Side chains at the interface between a minibinder and a DUF4298 protein

A phenylalanine stands on a helix of the target, a DUF4298 domain-containing protein from Burkholderiaceae. Aliphatic side chains continue along the helix from it, and glutamates and aspartates border them, so the site presents a nonpolar strip with an acidic rim. The binder is a helical minibinder of 82 residues. All structures and binding effects described here are inferred by computation, and none has been measured.

Target sequence: MRAVDILERAKTAARDHLEYARFVRESEMLHDNDAQDEQQKSAYDACWFELEIVNALALSEWESAGNPSDWAAAWNERYREDAEELIANLCEILRQKKQ

Starting binder sequence: SLFRALKRLSPEEQERIAREKYDELTPEEQALFEEFLEAGAIAQATGDPDDRARAGAIMRRMRRINGELFAVLLIATVVPPQ

This is the structural model for those sequences.
């Protein structure tokens, strides 16, 4: 996925647990053209792994509850804030130059 | 949240929590966690999609078996403190 697409999708990625799961899956591989150097690529991958851990926690709870079709309250109360912060961190890495 | 609270801890506190949570796992769960760490390291080193898929499959197994305990352990072991 290209950096510009990640930055655009980031705006709505934490809306619910399914949108977030899709964003995490699709943002895993950053195009080489969009990584400035190996340090930025490493920082991106480390941050992405944190997004995946939150994704795993949320999906685990959702599946344990029987895959309810309405999971907004649980998502908003337990996961959304973490997801928003991690998405913002991921986007910040894409915008910043390492010194 | 639990994720953020764990990340704010010092490296020493994270190590203590990681040891505690690892010891709470069954021997089978401990072996699964070790398998994940190895598969993750291979996937990171190679960038190979098949290696990433294998690490992802192990992550899904850990999630099904004991998702909360494994996630706490992963945060305290693999995720850098902030």
């Amino acid at each position: 996925m290209r950096a510009v697409d990640i930055l655009e999708r980031a705006k709505t990625a934490a809306r619910d647990h399914l949108e977030y799961a899709r964003f995490v899956r699709e943002s895993e591989m950053l195009h080489d053209n969009d990584a400035q150097d190996e340090q930025q690529k490493s920082a991106y991958d480390a941050c992405w792994f944190e997004l995946e851990i939150v994704n795993a926690l949320a999906l685990s709870e959702w599946e344990s509850a029987g895959n309810p079709s309405d999971w907004a309250a649980a998502w908003n109360e337990r996961y959304r804030e973490d997801a928003e912060e991690l998405i913002a961190n991921l986007c910040e890495i894409l915008r910043q130059k390492k010194q | 949240s639990l994720f953020r609270a764990l990340k704010r801890l010092s490296p020493e506190e994270q190590e203590r929590i990681a040891r505690e949570k690892y010891d709470e796992l069954t021997p089978e769960e401990q072996a699964l966690f070790e398998e994940f760490l190895e598969a993750g390291a291979i996937a990171q080193a190679t960038g190979d999609p098949d290696d990433r898929a294998r690490a992802g499959a192990i992550m899904r197994r850990m999630r099904r078996i004991n998702g909360e305990l494994f996630a706490v352990l992963l945060i305290a072991t693999v995720v850098p403190p902030q």

Each candidate is made from the working design, meaning the best binder so far, and is compared with it. The starting sequence holds that role first.

The F3V/I75M candidate is predicted to bind less tightly than the working design. Before the change, binder Phe3 in helix 1 rests against target Glu50, Val54, Asp82 and Leu86, while binder Ile75 in helix 5 meets target Ile53. Valine offers less surface than phenylalanine, and methionine is more flexible than isoleucine. Either could loosen the fit, but the candidate cannot be placed reliably on the target, so its contacts are unknown.

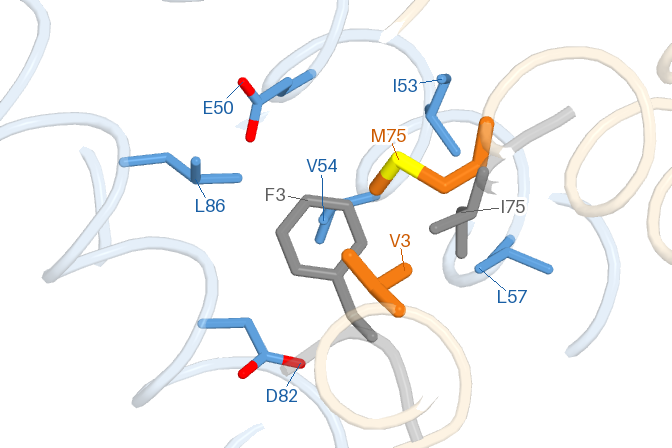
F3V/I75M near target Glu50, Ile53, Val54 and Leu86, with old side chains in gray, new ones in orange and target residues in blue. Only one of the repeated predictions is pictured each time, with dashes for its possible hydrogen bonds; the discussion ignores those that don't recur across predictions.

For R4H/F36Y/R52H/G67S, the prediction is a loss of binding. In the working design, binder Arg4 forms a salt bridge with target Glu85, binder Phe36 and Arg52 lie against target Phe49 and Met29 respectively, and binder Gly67 only grazes the surface. No dependable pose emerges for the candidate. Trading arginines for mostly neutral histidines plausibly weakens attraction to an acidic site, although the substitutions cannot be judged separately.

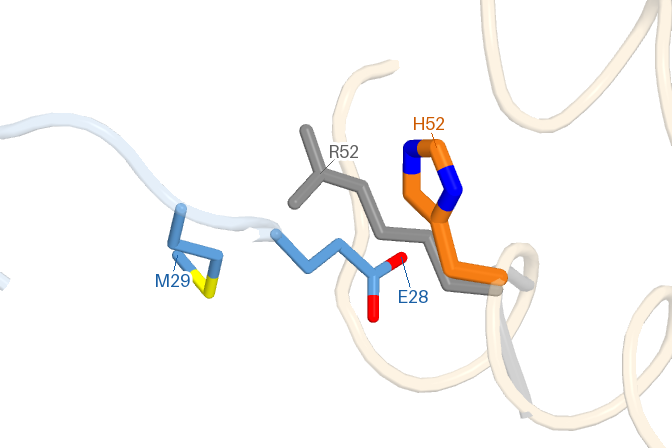
R52H beside target Glu28 and Met29, with the candidate laid onto the earlier design's pose.

F3K seems to hurt modelled binding. It replaces the binder ring that lies against target Val54 and Leu86 with a flexible, charged chain, and the binder's placement becomes uncertain. Although target Glu50 and Asp82 are close by, the result suggests that nonpolar packing is worth more at this position than a complementary charge.

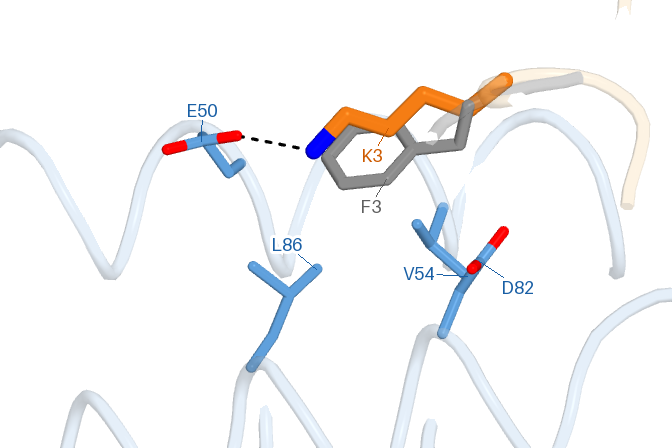
F3K among target Glu50, Val54, Asp82 and Leu86.

The computed effect of S1R/F36R/M59H/E68K on binding is negative. Beforehand, binder Ser1 hydrogen-bonds to target Asp82, binder Phe36 and Met59 both touch target Phe49, and binder Glu68 has only marginal contact with target Leu57. The new arrangement is unresolved. Surrounding the target's ring with more polar side chains is a possible cause, and the added positive charge does not rescue the set.

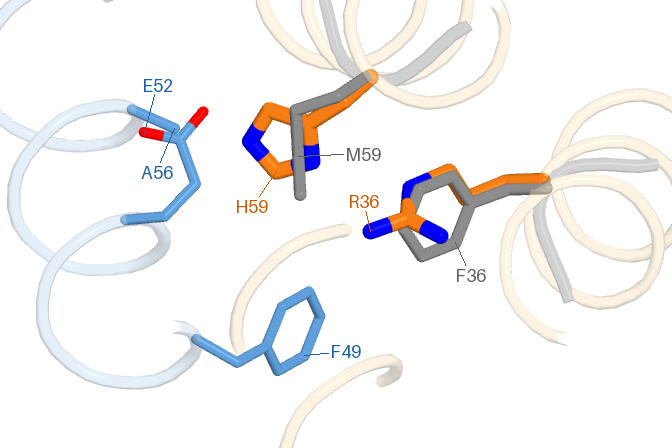
M59H and F36R near target Phe49, Glu52 and Ala56, with the candidate overlaid on the earlier design's pose.

In this binder, R63N/A71L is expected to reduce binding. Binder Arg63 in helix 4 runs along target Ala56, Leu59 and Ser60 and pairs with target Glu63, while binder Ala71 in helix 5 sits against target Leu57. Asparagine is shorter and cannot form that salt bridge, and leucine may crowd a space sized for alanine. Without a trustworthy pose, both explanations remain tentative.

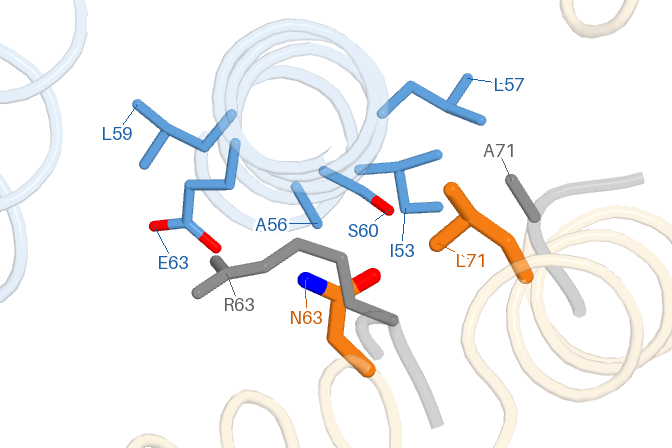
R63N/A71L with target Ala56, Leu57, Leu59, Ser60 and Glu63.

The G40H candidate is predicted to bind more tightly than the working design. Binder Gly40 in helix 3 has no lasting contact with the target, whereas His40 settles against target Phe49. A flat ring where there was no side chain probably covers more of that aromatic surface. G40H is carried forward.

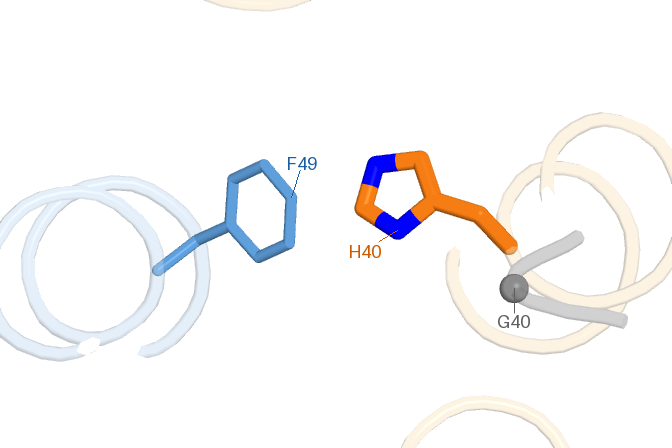
G40H beside target Phe49.

The computed verdict on P49D/R52D/M59F/V79K is a loss. In the working design, binder Pro49 brushes target Met29, and binder Arg52 now pairs with target Asp45. Binder Met59 touches target Phe49, Glu52 and Ile53, and binder Val79 touches target Phe49 and Glu50. The candidate has no reliable pose. Its aspartates may be repelled by the acidic rim, and its other substitutions may disturb packing around the target's ring.

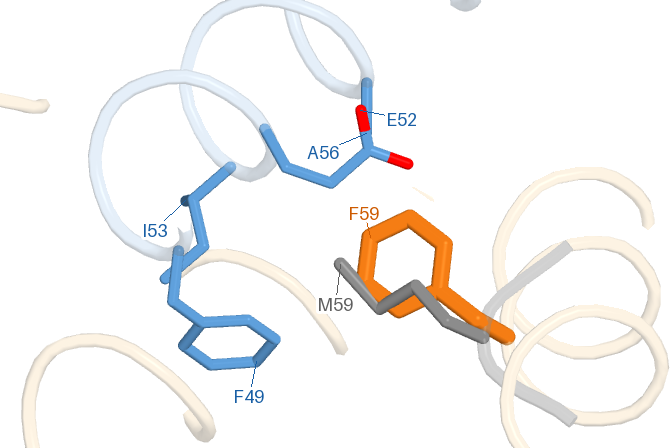
M59F with target Phe49, Glu52, Ile53 and Ala56.

R52Y appears to weaken predicted binding. Binder Arg52 in helix 4 leans on target Met29 and forms a salt bridge with target Asp45, though it also lies near the like charge of target Lys41. Tyrosine gives up the charge, and the complex can no longer be modelled with confidence. The arginine's favorable contacts presumably outweigh the repulsion.

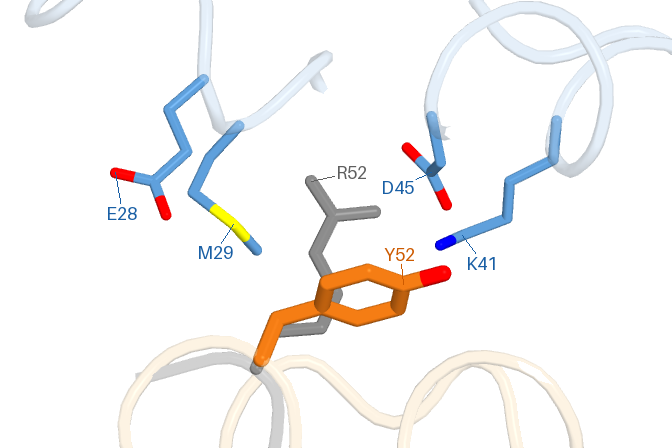
R52Y near target Glu28, Met29, Lys41 and Asp45, with the candidate laid onto the earlier design's pose.

The modelled effect of G56R/R63F on binding is positive. Binder Gly56 has no stable partner, but Arg56 forms a salt bridge with target Glu28 and lies against target Glu52. Binder Phe63 gives up the arginine's bridge to target Glu63, instead covering target Ile53, Ala56 and Leu57 and making a backbone hydrogen bond to target Ser60.

Other contacts shift too. Binder Arg60 takes over target Glu63, binder Arg52 switches from target Asp45 to Glu28, and binder Pro80 meets target Ala46, while binder Phe3 and Ile75 lose touch with target Asp82 and Ile53 respectively. A charge at the rim and a ring on the strip both make chemical sense, but neither can be credited alone. Both join the working design.

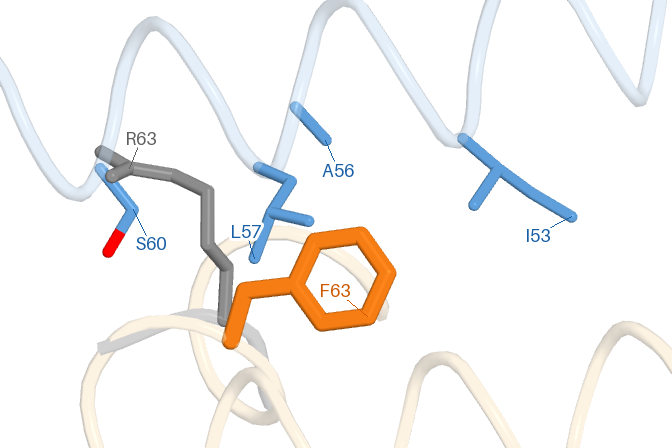
R63F with target Ile53, Ala56, Leu57 and Ser60, with the old binder laid onto the new pose.

In this background, M59W reduces computed binding. Binder Met59 in helix 4 touches target Phe49 and Glu52. Tryptophan keeps these partners, reaches target Trp48 and hydrogen-bonds to target Glu52. However, binder Phe63 loses target Ile53 as binder Ile75 regains it, and binder Arg52 and Arg60 change salt-bridge partners. The bulky ring may unsettle its neighbors, a reminder that added local contacts need not improve the whole interface.

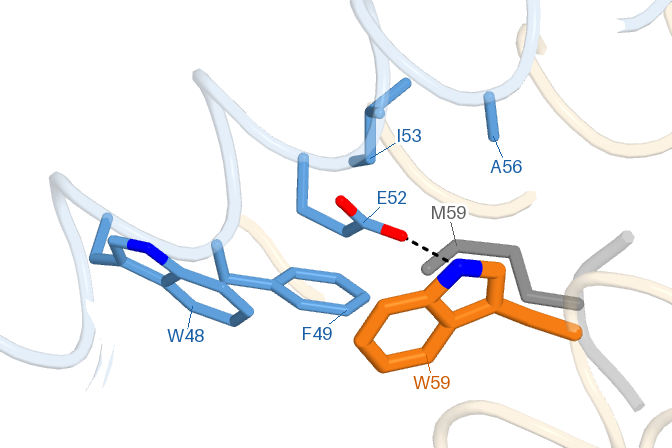
M59W among target Trp48, Phe49, Glu52 and Ile53.

The F3L candidate is predicted to bind about as tightly as the working design. Binder Phe3 at this stage rests on target Ile53 and Val54, while leucine only skims target Val54 and Asp82. Elsewhere, salt bridges rearrange, binder Ile75 recovers target Ile53, and binder Phe63 loses target Leu57. The ring at binder position 3 thus seems dispensable when leucine replaces it. The working design stays as it is.

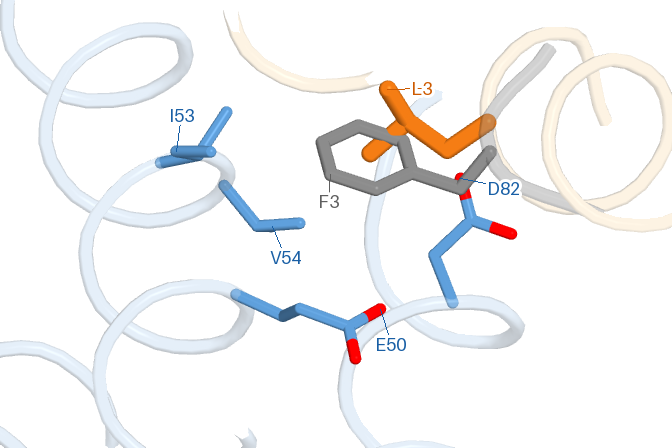
F3L with target Glu50, Ile53, Val54 and Asp82.

For F3L/I42A/L74V/V79L, the prediction is a gain. Binder Leu3 meets target Leu86 in place of Ile53 and Val54. Binder Val74 keeps the old contact with target Ile53 and adds Phe49, and binder Leu79 extends from target Glu50 to Phe49 and Ile53. Binder position 42 makes no persistent contact with either side chain. Since F3L alone is neutral, the benefit probably involves the other substitutions or their combination. All four are carried forward.

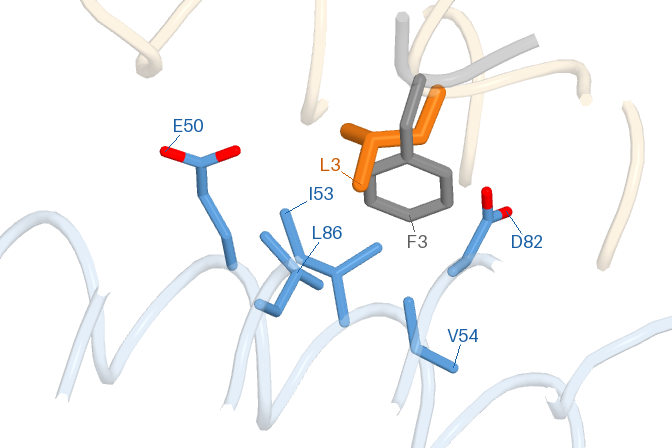
F3L with target Glu50, Ile53, Val54, Asp82 and Leu86.

K7L seems to impair modelled binding. Binder Lys7 in helix 1 lies along target Glu50 and forms a salt bridge with it, whereas leucine hardly reaches that residue. The position appears to need the length and positive charge that lysine supplies.

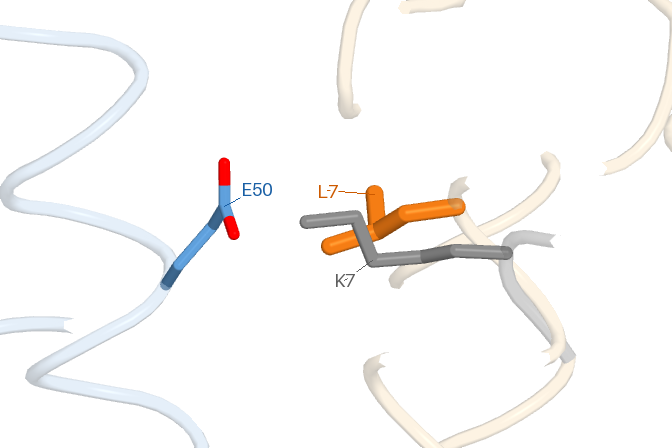
K7L beside target Glu50.

The expected effect of R52A on binding is negative. Binder Arg52 here touches target Met29 and pairs with target Asp45, while alanine has only a glancing contact with target Glu28. Both a large and a small neutral replacement fare worse, which points to the lost charge as the likely cause.

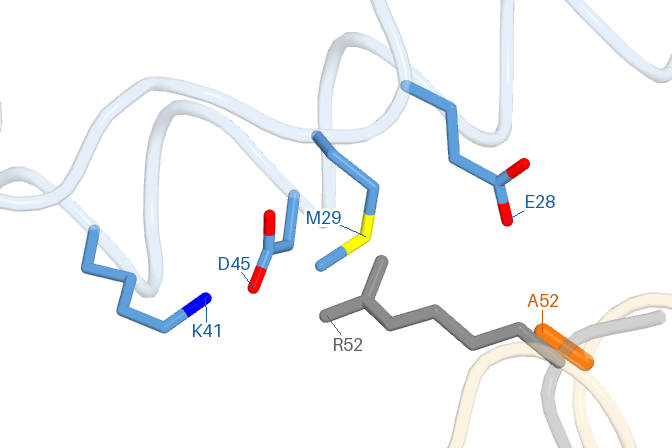
R52A near target Glu28, Met29, Lys41 and Asp45.

In this binder, S1N/H40M/M59I/R64H sharply reduces predicted binding. The set alters binder Ser1, which hydrogen-bonds to target Asp82, along with binder His40 and Met59, which both contact target Phe49. Binder Arg64 only brushes target Ser60 and Glu63. Reshaping the cover over the target's ring may be costly, but no convincing pose is available to locate the damage.

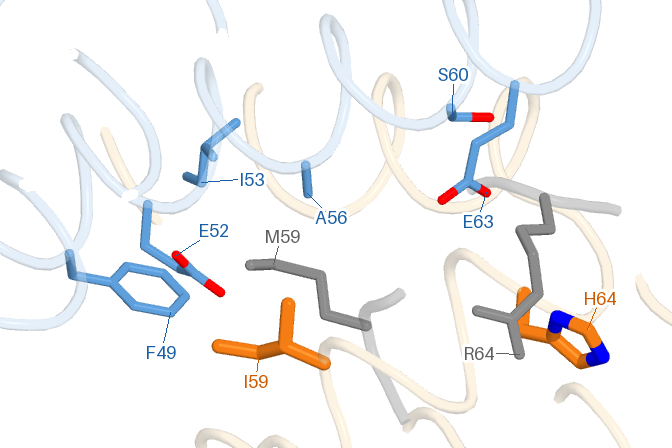
M59I and R64H with target Phe49, Glu52, Ile53, Ser60 and Glu63.

The L79V candidate is modelled as binding more tightly than the working design. Restoring valine in the binder's terminal loop keeps the contact with target Glu50 but gives up target Phe49 and Ile53, and binder Val74 also leaves target Phe49. These contacts do not explain the improvement. The result does suggest that V79L was a burden within the earlier favorable set, which is why grouped substitutions are worth separating. Val79 is kept.

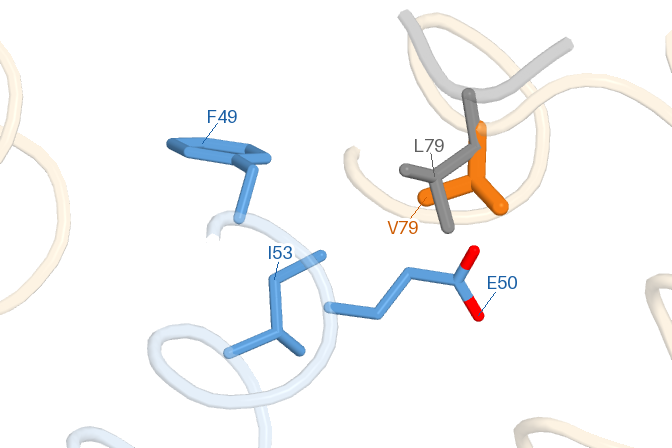
L79V with target Phe49, Glu50 and Ile53.

The computed verdict on T46S is no change. Neither threonine nor serine at this position in binder helix 3 holds a contact with the target, so removing a methyl group plausibly matters little. Binder Arg60 slips off target Ala56 without evident cost. The substitution is not retained.

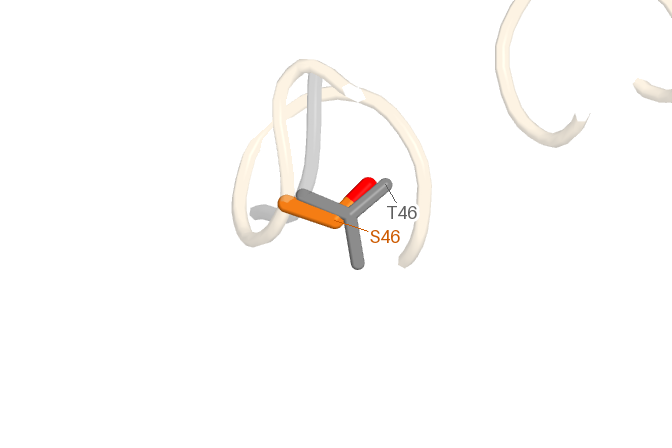
T46S, with no target residue close enough to be drawn.

L3I/H40E appears to hurt predicted binding. At binder position 3, contact moves from target Leu86 to Glu50 and Ile53, and binder Glu40 scarcely reaches the target Phe49 that histidine covers. Losing that ring contact and adding negative charge near an acidic surface would fit the G40H result, although the isoleucine may contribute as well.

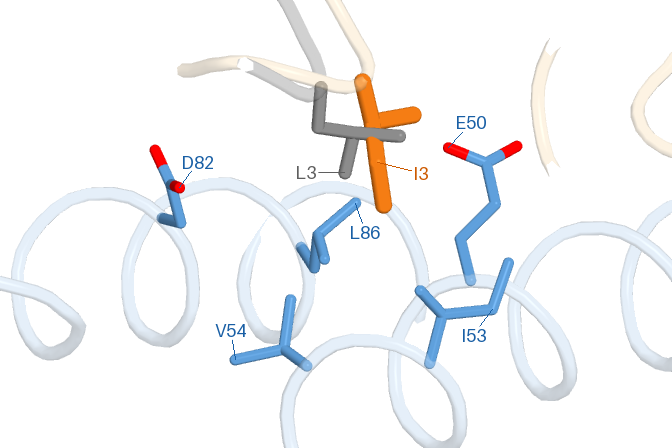
L3I among target Glu50, Ile53, Val54, Asp82 and Leu86.

The best design overall carries F3L/G40H/I42A/G56R/R63F/L74V. It is predicted to bind far better than the start, and its interface is modelled with confidence.

Final binder sequence: SLLRALKRLSPEEQERIAREKYDELTPEEQALFEEFLEAHAAAQATGDPDDRARARAIMRRMFRINGELFAVLVIATVVPPQ

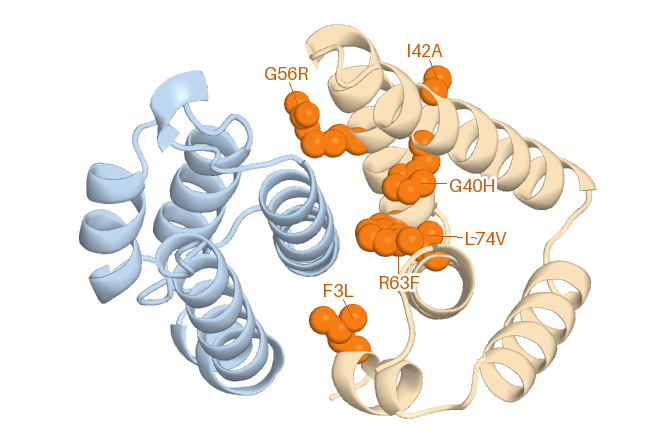
The whole final complex, with the target in pale blue, the binder in pale orange and side chains that differ from the start as orange spheres.

The predictions favor a binder that covers the target's nonpolar strip with well-fitted rings and aliphatic side chains. Binder Phe36, His40, Met59 and Val78 surround target Phe49, with histidine at position 40 supported by a substitution made alone. Binder Phe63, Ala71, Val74 and Ile75 cover the stretch around target Ile53 and Leu57. Binder position 3 accepts phenylalanine or leucine, position 59 does better with methionine than tryptophan, and position 79 does better with valine than leucine.

At the rim, the predictions favor long, positive side chains within reach of particular carboxylates. Binder Lys7 pairs with target Glu50, and binder Arg52 with target Glu28 and Asp45, and each is supported by single substitutions. Binder Arg56 also bridges to target Glu28, binder Arg4 pairs with target Glu81 and Glu85, and binder Ser1 hydrogen-bonds to target Asp82. The changes to avoid in the binder are removing the charge at position 7 or 52, putting lysine at position 3, and overfilling position 59. On the weaker evidence of grouped substitutions, charged side chains facing target Phe49 are also best avoided.